A minibinder against an 8-oxo-dGTP diphosphatase from Microbacterium

Our target was this chain of a Microbacterium 8-oxo-dGTP diphosphatase: MPLPEVCVVFVMRTGADGLEVLLGDRLTGAGRGRIVGAGSALQRGETARDAAVRGLLEEVGVGVAASDLREAGVVERHFPTRRTLSEHATVFVCRRFTGVPAASATLAPRWFPLGEIPYGRMRADTVRWLPGVLRGGSVDARFTFGADLSTVVLEAS

Our starting binder, 65 residues long, was this: SSSSEDRRAELREEYAHLREVKRDAQRALRRAEANGAPEKIIALYKRFIIQVEEEMREVEEQLRQ

The predicted pose of the binder on its target:
Amino acid sequence: MPLPEVCVVFVMRTGADGLEVLLGDRLTGAGRGRIVGAGSALQRGETARDAAVRGLLEEVGVGVAASDLREAGVVERHFPTRRTLSEHATVFVCRRFTGVPAASATLAPRWFPLGEIPYGRMRADTVRWLPGVLRGGSVDARFTFGADLSTVVLEAS
Amino acid sequence: SSSSEDRRAELREEYAHLREVKRDAQRALRRAEANGAPEKIIALYKRFIIQVEEEMREVEEQLRQ
């Protein structure tokens, strides 16, 4: 049975002190209260790439060209005790964008230097793959969470 | 000069990029309209497209100089 599909997009820029990534406080839905990248669930007939363009615009008010999205791979998150939270996430990185990030009803974005990413505020799998992805690498990983919905109890690649 | 040619090349590349951003936003707008998205979302797309068009006009003006 296929998992619900989402995308996540990590927009990057070069700041005064090095590279920064756009993350934000999730304000609604599953993951409320966590720090996440911008993203969206895929709509019917929508590619993950098109969903990434749409999600950035709707959530943070920035536009990107679909051709500037680097597809960095896939992360699956499995929650056996709460299966509605399980997801198949296509991961994108983008270093070109237009517009100024702004809060929406769903996300309050901020720029984080790569060395200051608050992994303790993110889902526990993220620290295992995001650093490599932000340095140009890829991800193809599957994580299973325990009954607390927070602890990674199994990882497969 | 090489410096002037470099600047003009950068402006042309910026224009091409903005055109792609605009096209992708227009596609998103068409999908949103077809799906009956809330008027707030439709307005967000329209305002963004207008902003991109303004940026494109500014780049065009610089290219004429």

The site took in a target helix bearing D50, V53, R54, L57 and E58, the stretch from G61 to D68, and loops around E46 and R96 to T98. On the binder's first helix, E13 and H17 met the target's R96, E20, V21 and D24 lay along G63 to A66, and R31 reached E46. On its second, L44, Y45 and F48 gathered around the target's L57.

Every structure and binding outcome here came from computer prediction, with nothing measured at the bench. Each mutant was built on the current lead, the best design up to then, and compared with it. Swaps always refer to the binder.

We begin with E55F, on the second helix. The binder's predicted grip was loosened a great deal. The glutamate had only grazed the target's T98, yet with phenylalanine the binder could not be placed reliably. So faint a contact hardly explains so large a loss.

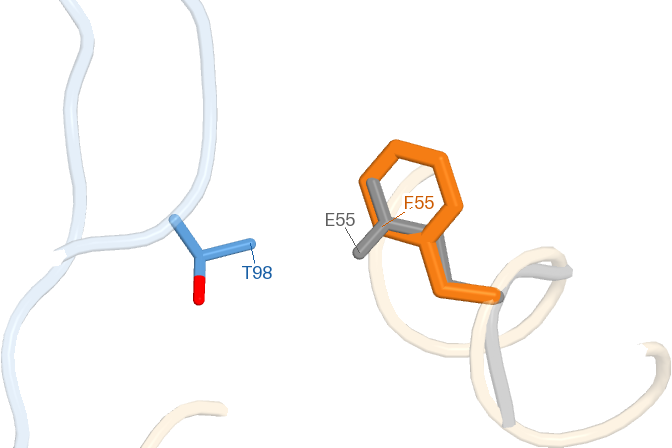
The E55F swap near the target's T98, with the old side chain gray, the new one orange and target residues blue. These views use one predicted model apiece and draw its polar contacts as dashes; only those that persist from model to model count as bonds in the text.

Next came E55Y, a weaker predicted hit than the current lead. The tyrosine rested against the target's T98 and binder N35 gained a hydrogen bond to Q43, while binder E20 came off A65. More contact at position 55 did not make a better design.

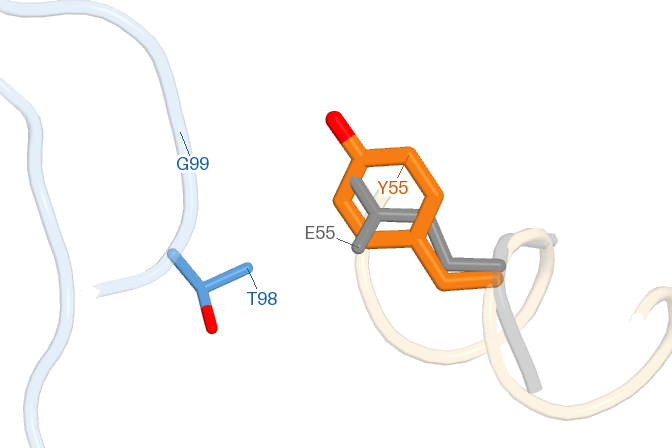
The E55Y swap beside the target's T98 and G99.

Under E55N, the modelled interaction was disfavoured. Asparagine skimmed the target's T98 much as glutamate had, and binder R31 gained a hydrogen bond to the backbone of R44. The contacts offer no reason for the drop, though the swap did remove a charge and shorten the side chain.

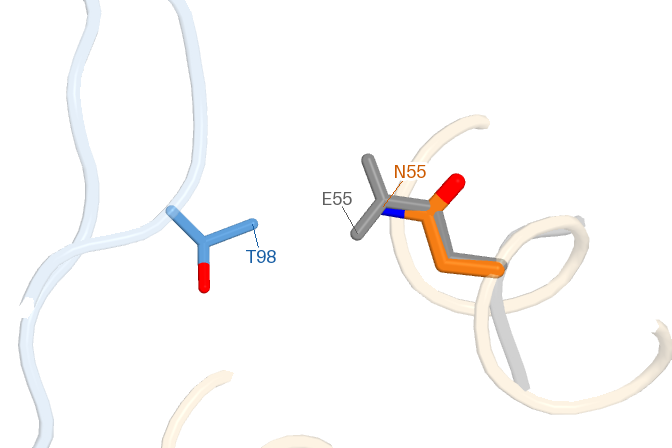
The E55N swap with the target's T98.

Here was the takeaway for V21W, A25D, R31K and L44E: predicted binding deteriorated sharply. No trustworthy arrangement emerged. V21 had nestled against the target's G63, V64 and A65, A25 and L44 had bordered L57, and R31 had touched E46. A bulky ring in a snug spot and acids beside a leucine are plausible culprits, but the swaps cannot be separated.

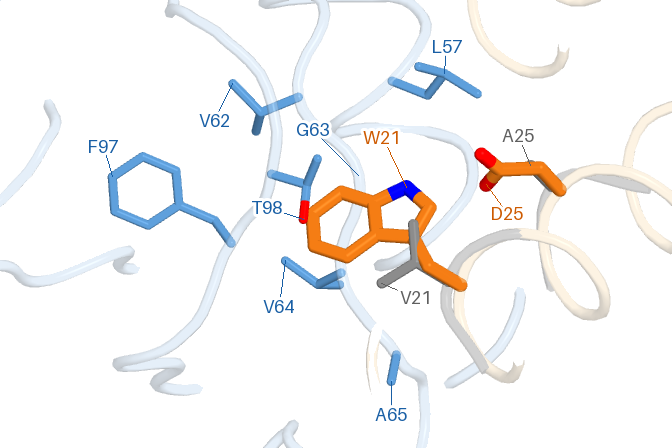
V21W and A25D laid onto the earlier design's pose, near the target's L57 and G63 to A65.

The binder was then altered by A28L, on the first helix, and its predicted grip was tightened. Alanine had made no lasting contact, whereas leucine reached the target's R54, whose long carbon stem can offer a greasy surface. That added packing probably helped. Binder L44 also shifted from L57 to E58, and E55 gained a hydrogen bond to T98. This became the current lead.

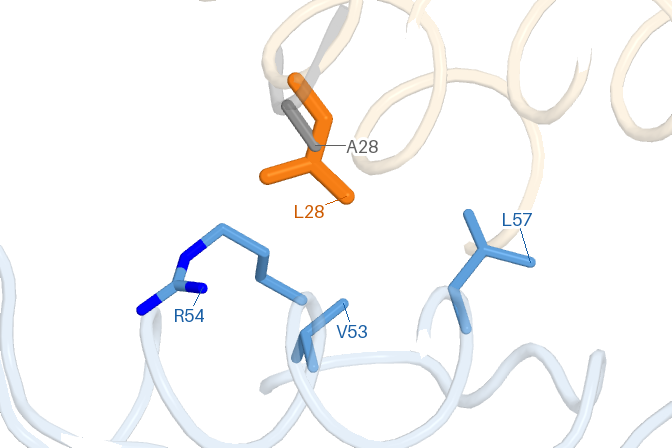
The A28L swap facing the target's V53, R54 and L57.

The mutant with I41R was a comparable predicted hit to the current lead. Isoleucine had leaned on the target's E58, and arginine formed a salt bridge with it. Binder R27 also paired with D50, but binder E14 lost its bridge to R96. Gains and losses may have cancelled, and the lead stayed.

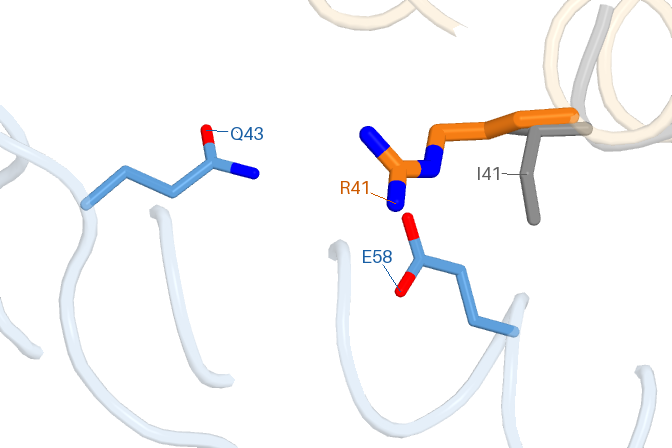
The I41R swap with the target's Q43 and E58.

With E14R, R31T, Y45W and F48Y together, the computed interaction was strongly disfavoured. Positions 14 and 31 gave up salt bridges to the target's R96 and E46. Both new rings still touched L57, W45 kept the hydrogen bond to E58, and Y48 made one to T98, but binder V21 slipped off G63 and T98. The broken charge pairs may have mattered, though no swap was isolated.

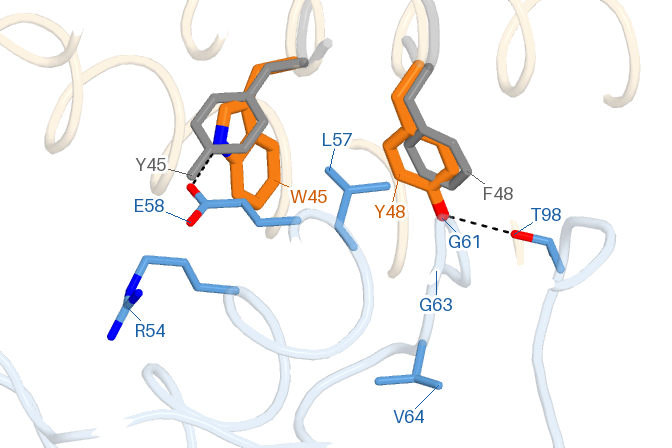
F48Y and Y45W among the target's R54, L57, E58, G63 and T98.

For E14I, L44N, Y45M and F48M, the verdict was that predicted binding fell steeply. The complex had no dependable geometry. Out went the glutamate paired with the target's R96, the leucine against E58 and both rings over L57. Flexible methionines may be poor substitutes for flat rings, but any of these swaps could have contributed.

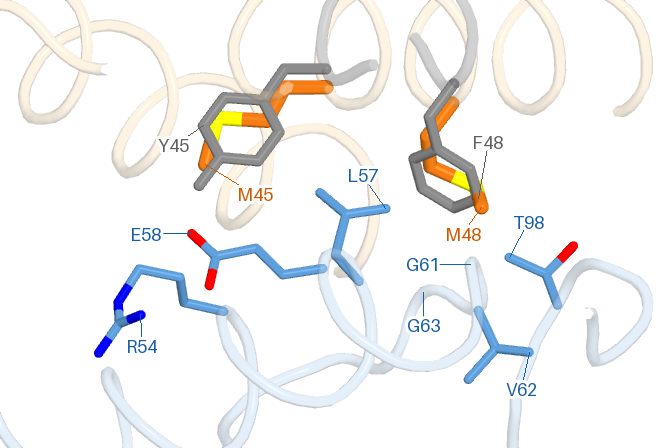
F48M and Y45M near the target's L57, E58 and G63.

We move to V21Y, L28M, Q51N and E55K, which loosened the modelled grip greatly. Y21 left the target's G63 and reached F97, while M28 covered V53 as well as R54. N51 lost a faint touch on G99, and K55 lost the hydrogen bond to T98. Binder E14 and L18 also let go of R96 and T98. Perhaps the large ring displaced the helix, though the blame cannot be assigned.

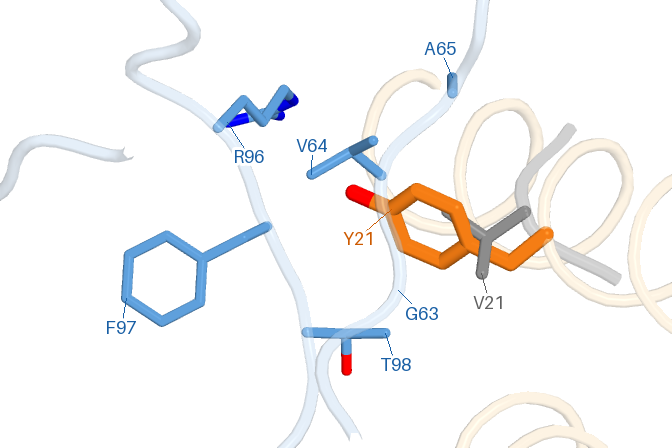
The V21Y swap with the target's G63 to A65 and R96 to T98.

The binder carrying E55L came out as a weaker predicted hit. Leucine cannot hydrogen-bond through its side chain, and it only brushed the target's T98. Binder L18 and V21 lost their packing on that threonine too, suggesting that the effect spread to the other helix.

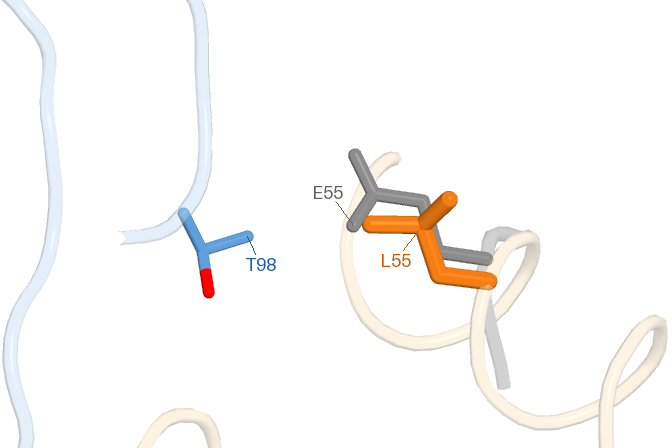
The E55L swap beside the target's T98.

Under F48K, the interaction was predicted to be disfavoured. Phenylalanine had spanned the target's L57, G63 and T98. Lysine kept L57 and hydrogen-bonded to the backbone of G61, but left the other two. In this lead, the polar contact apparently did not repay the lost coverage.

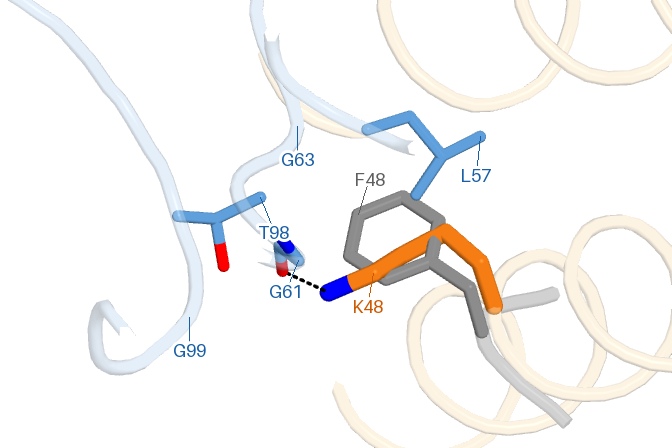
The F48K swap among the target's L57, G61, G63 and T98.

The takeaway for E55Y, now alongside L28, was that computed binding deteriorated. Tyrosine traded the hydrogen bond to the target's T98 for packing, and binder V21 lost touch with that residue. The ring had now fared poorly in both backgrounds.

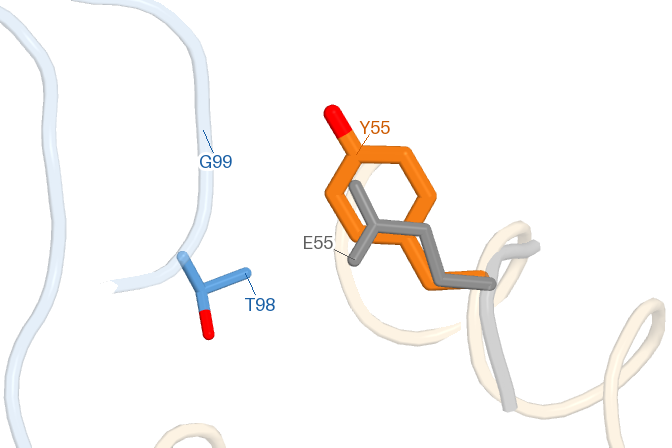
The E55Y swap in the L28 background, with the target's T98 and G99.

Then the binder was altered by F48L, and its predicted grip was loosened markedly. Leucine still lay against the target's L57 and G63 but missed T98. Binder L18 and V21 also came off T98, and E14 parted from R96. Since lysine had cost less, greasiness alone was evidently insufficient here, and reach or shape may have counted.

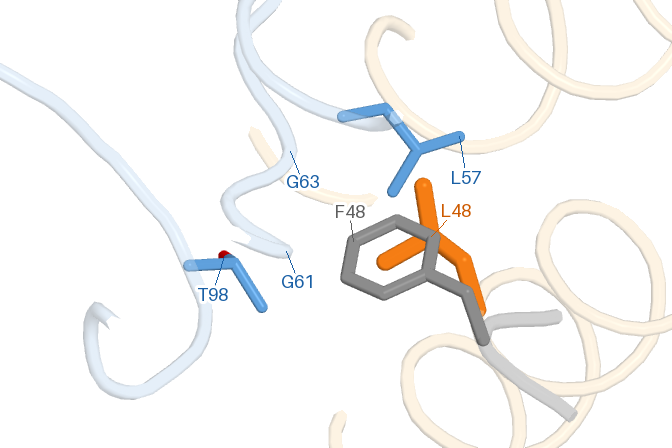
The F48L swap with the target's L57, G61, G63 and T98.

The mutant with L18Q, D24E, L28R and E55Q was a far weaker predicted hit. Both glutamines barely met the target's T98, and the longer acid at 24 lost the hydrogen bond to the backbone of A66. R28 packed on V53 and R54 and bonded to the backbone of D50, but brought its positive charge close to R54. Repulsion there was one possible cost among several.

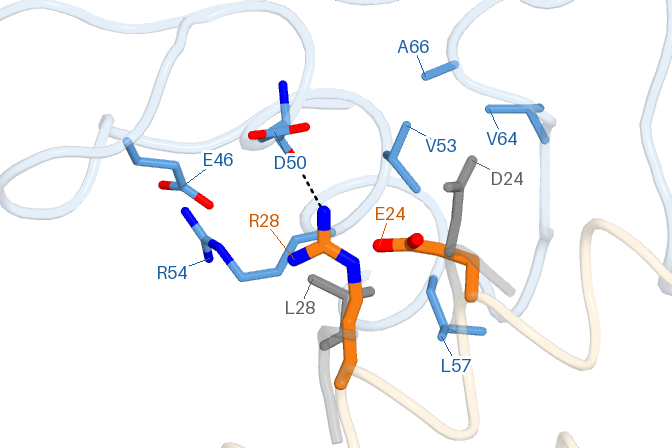
L28R and D24E near the target's D50, V53, R54 and A66.

Under E55R, the modelled interaction was essentially unaffected. Arginine made no lasting target contact. Binder H17 picked up F97 and a hydrogen bond to T98, while binder E14 and E20 lost their links to R96 and S67. So the hydrogen bond from position 55 was dispensable, and a long, charged side chain may simply suit this edge. The lead kept its glutamate.

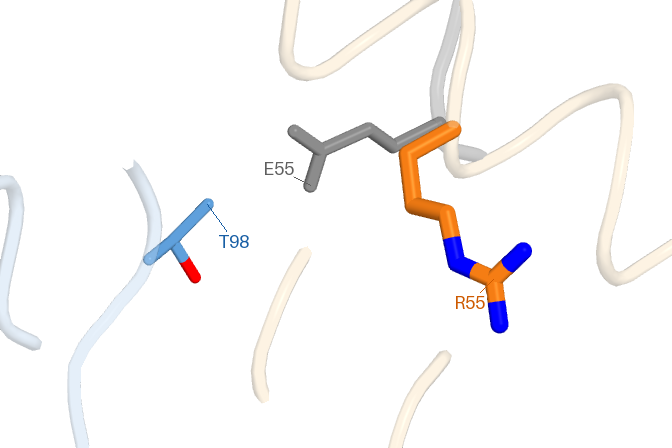
The E55R swap near the target's T98.

Here was the takeaway for E13S, D24S, R27K and I41R: predicted binding improved. S13 replaced a salt bridge to the target's R96 with hydrogen bonds, one involving backbone, and S24 preserved the bond to the backbone of A66. K27 paired with D50, where arginine had made no steady contact, and R41 paired with E58. Shedding acids near the target's acidic residues may have helped. I41R alone had changed little, and no single swap can take the credit. All four went into the new lead.

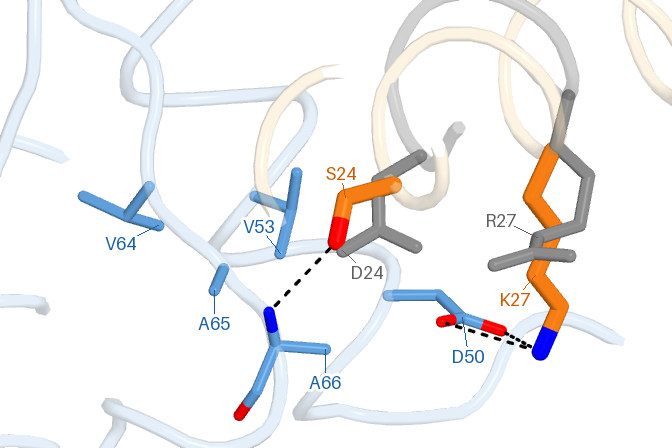
D24S and R27K with the target's D50, V53 and A66.

That lead was altered by V21Q, which loosened its expected grip severely. Glutamine still lay along the target's G63 and V64, added A65 and hydrogen-bonded to T98. But binder S13 lost its backbone bond to R96, and H17 moved from F97 to D68. A longer, polar side chain probably fitted badly where compact valine had sat close to the target's backbone.

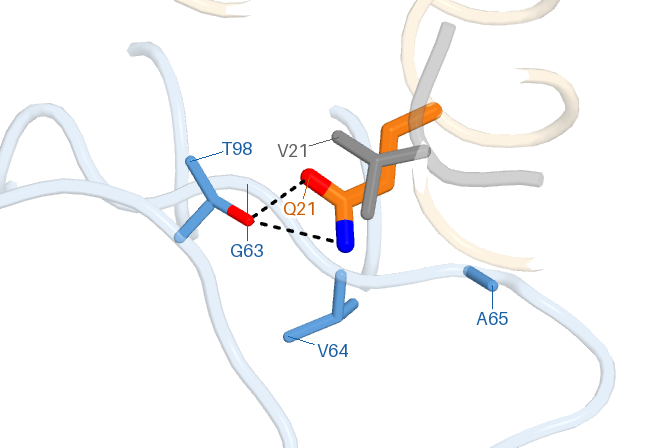
The V21Q swap against the target's G63, V64, A65 and T98.

The binder with E20R was a stronger predicted hit than the current lead. Glutamate had been only just touching the target's A65, whereas arginine formed a salt bridge with D68. It also came near the positive R96, but the favourable pairing seemingly outweighed that. The swap was carried forward.

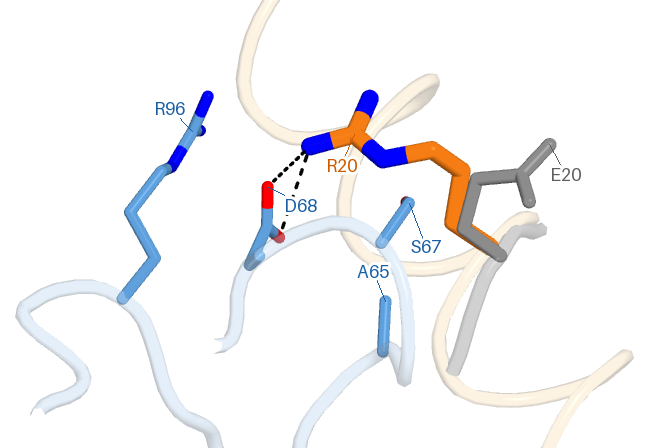
The E20R swap with the target's A65, S67, D68 and R96.

Under F48K in this newer lead, the predicted interaction was about unchanged. Lysine again held the target's L57, gave up G63 and bonded to the backbone of G61, while binder L44 gained packing on L57. Phenylalanine was no longer packing on T98 in this lead, so there may have been less to lose than before. The lead retained F48.

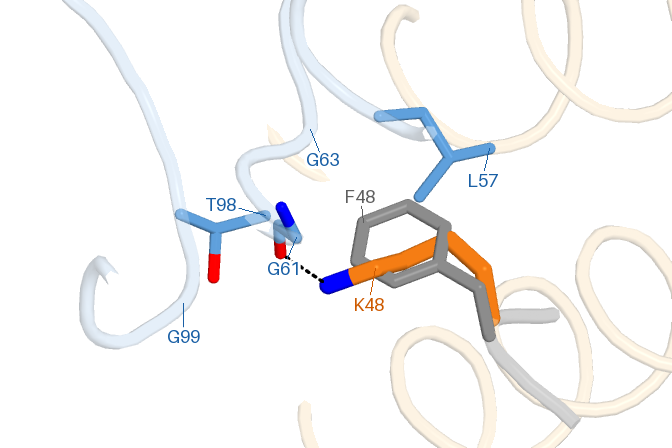
The F48K swap in the R20 background, among the target's L57, G61, G63 and T98.

The best design overall therefore carried E13S, E20R, D24S, R27K, A28L and I41R. It had a confidently modelled interface and was predicted to bind far better than the start. Its sequence was: SSSSEDRRAELRSEYAHLRRVKRSAQKLLRRAEANGAPEKRIALYKRFIIQVEEEMREVEEQLRQ

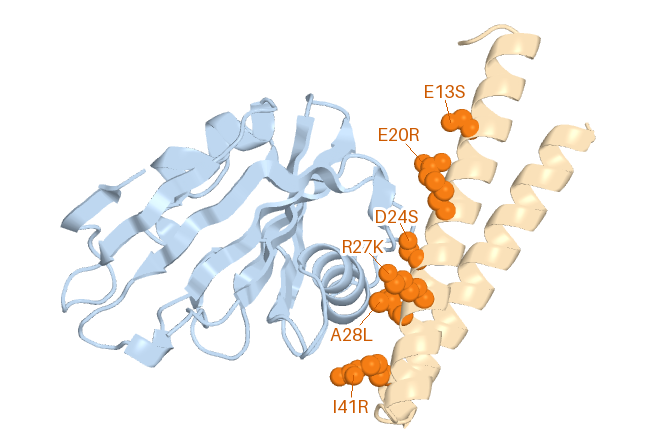
The whole final complex, with the target pale blue, the binder pale orange and side chains that differ from the start as orange spheres.

So what did this target want? The predictions favoured a nonpolar centre: compact valine at binder position 21 against the target's G63 to A65 and T98, leucine at 28 on V53 and R54, and the rings of Y45 and F48 over L57. Binder H17, L18 and L44 added packing, though they, like Y45, were never swapped alone.

Around that centre, the predictions favoured positive side chains facing the target's acids, most clearly R20 opposite D68. Binder K27 opposite D50 and R41 opposite E58 were favoured only as part of a group, as were the small serines at 13 and 24 that bonded to R96 and the backbone of A66. Position 55 did best with glutamate or arginine.

The swaps to avoid, by these predictions, were glutamine at 21, leucine at 48, and aromatics, leucine or asparagine at 55. Large rings at 21 and arginine at 28 were suspect but tried only in combination, and lysine at 48 was tolerated in just one background. Above all, a new contact often failed to help when neighbouring residues lost their hold on the target's R96 to T98 loop.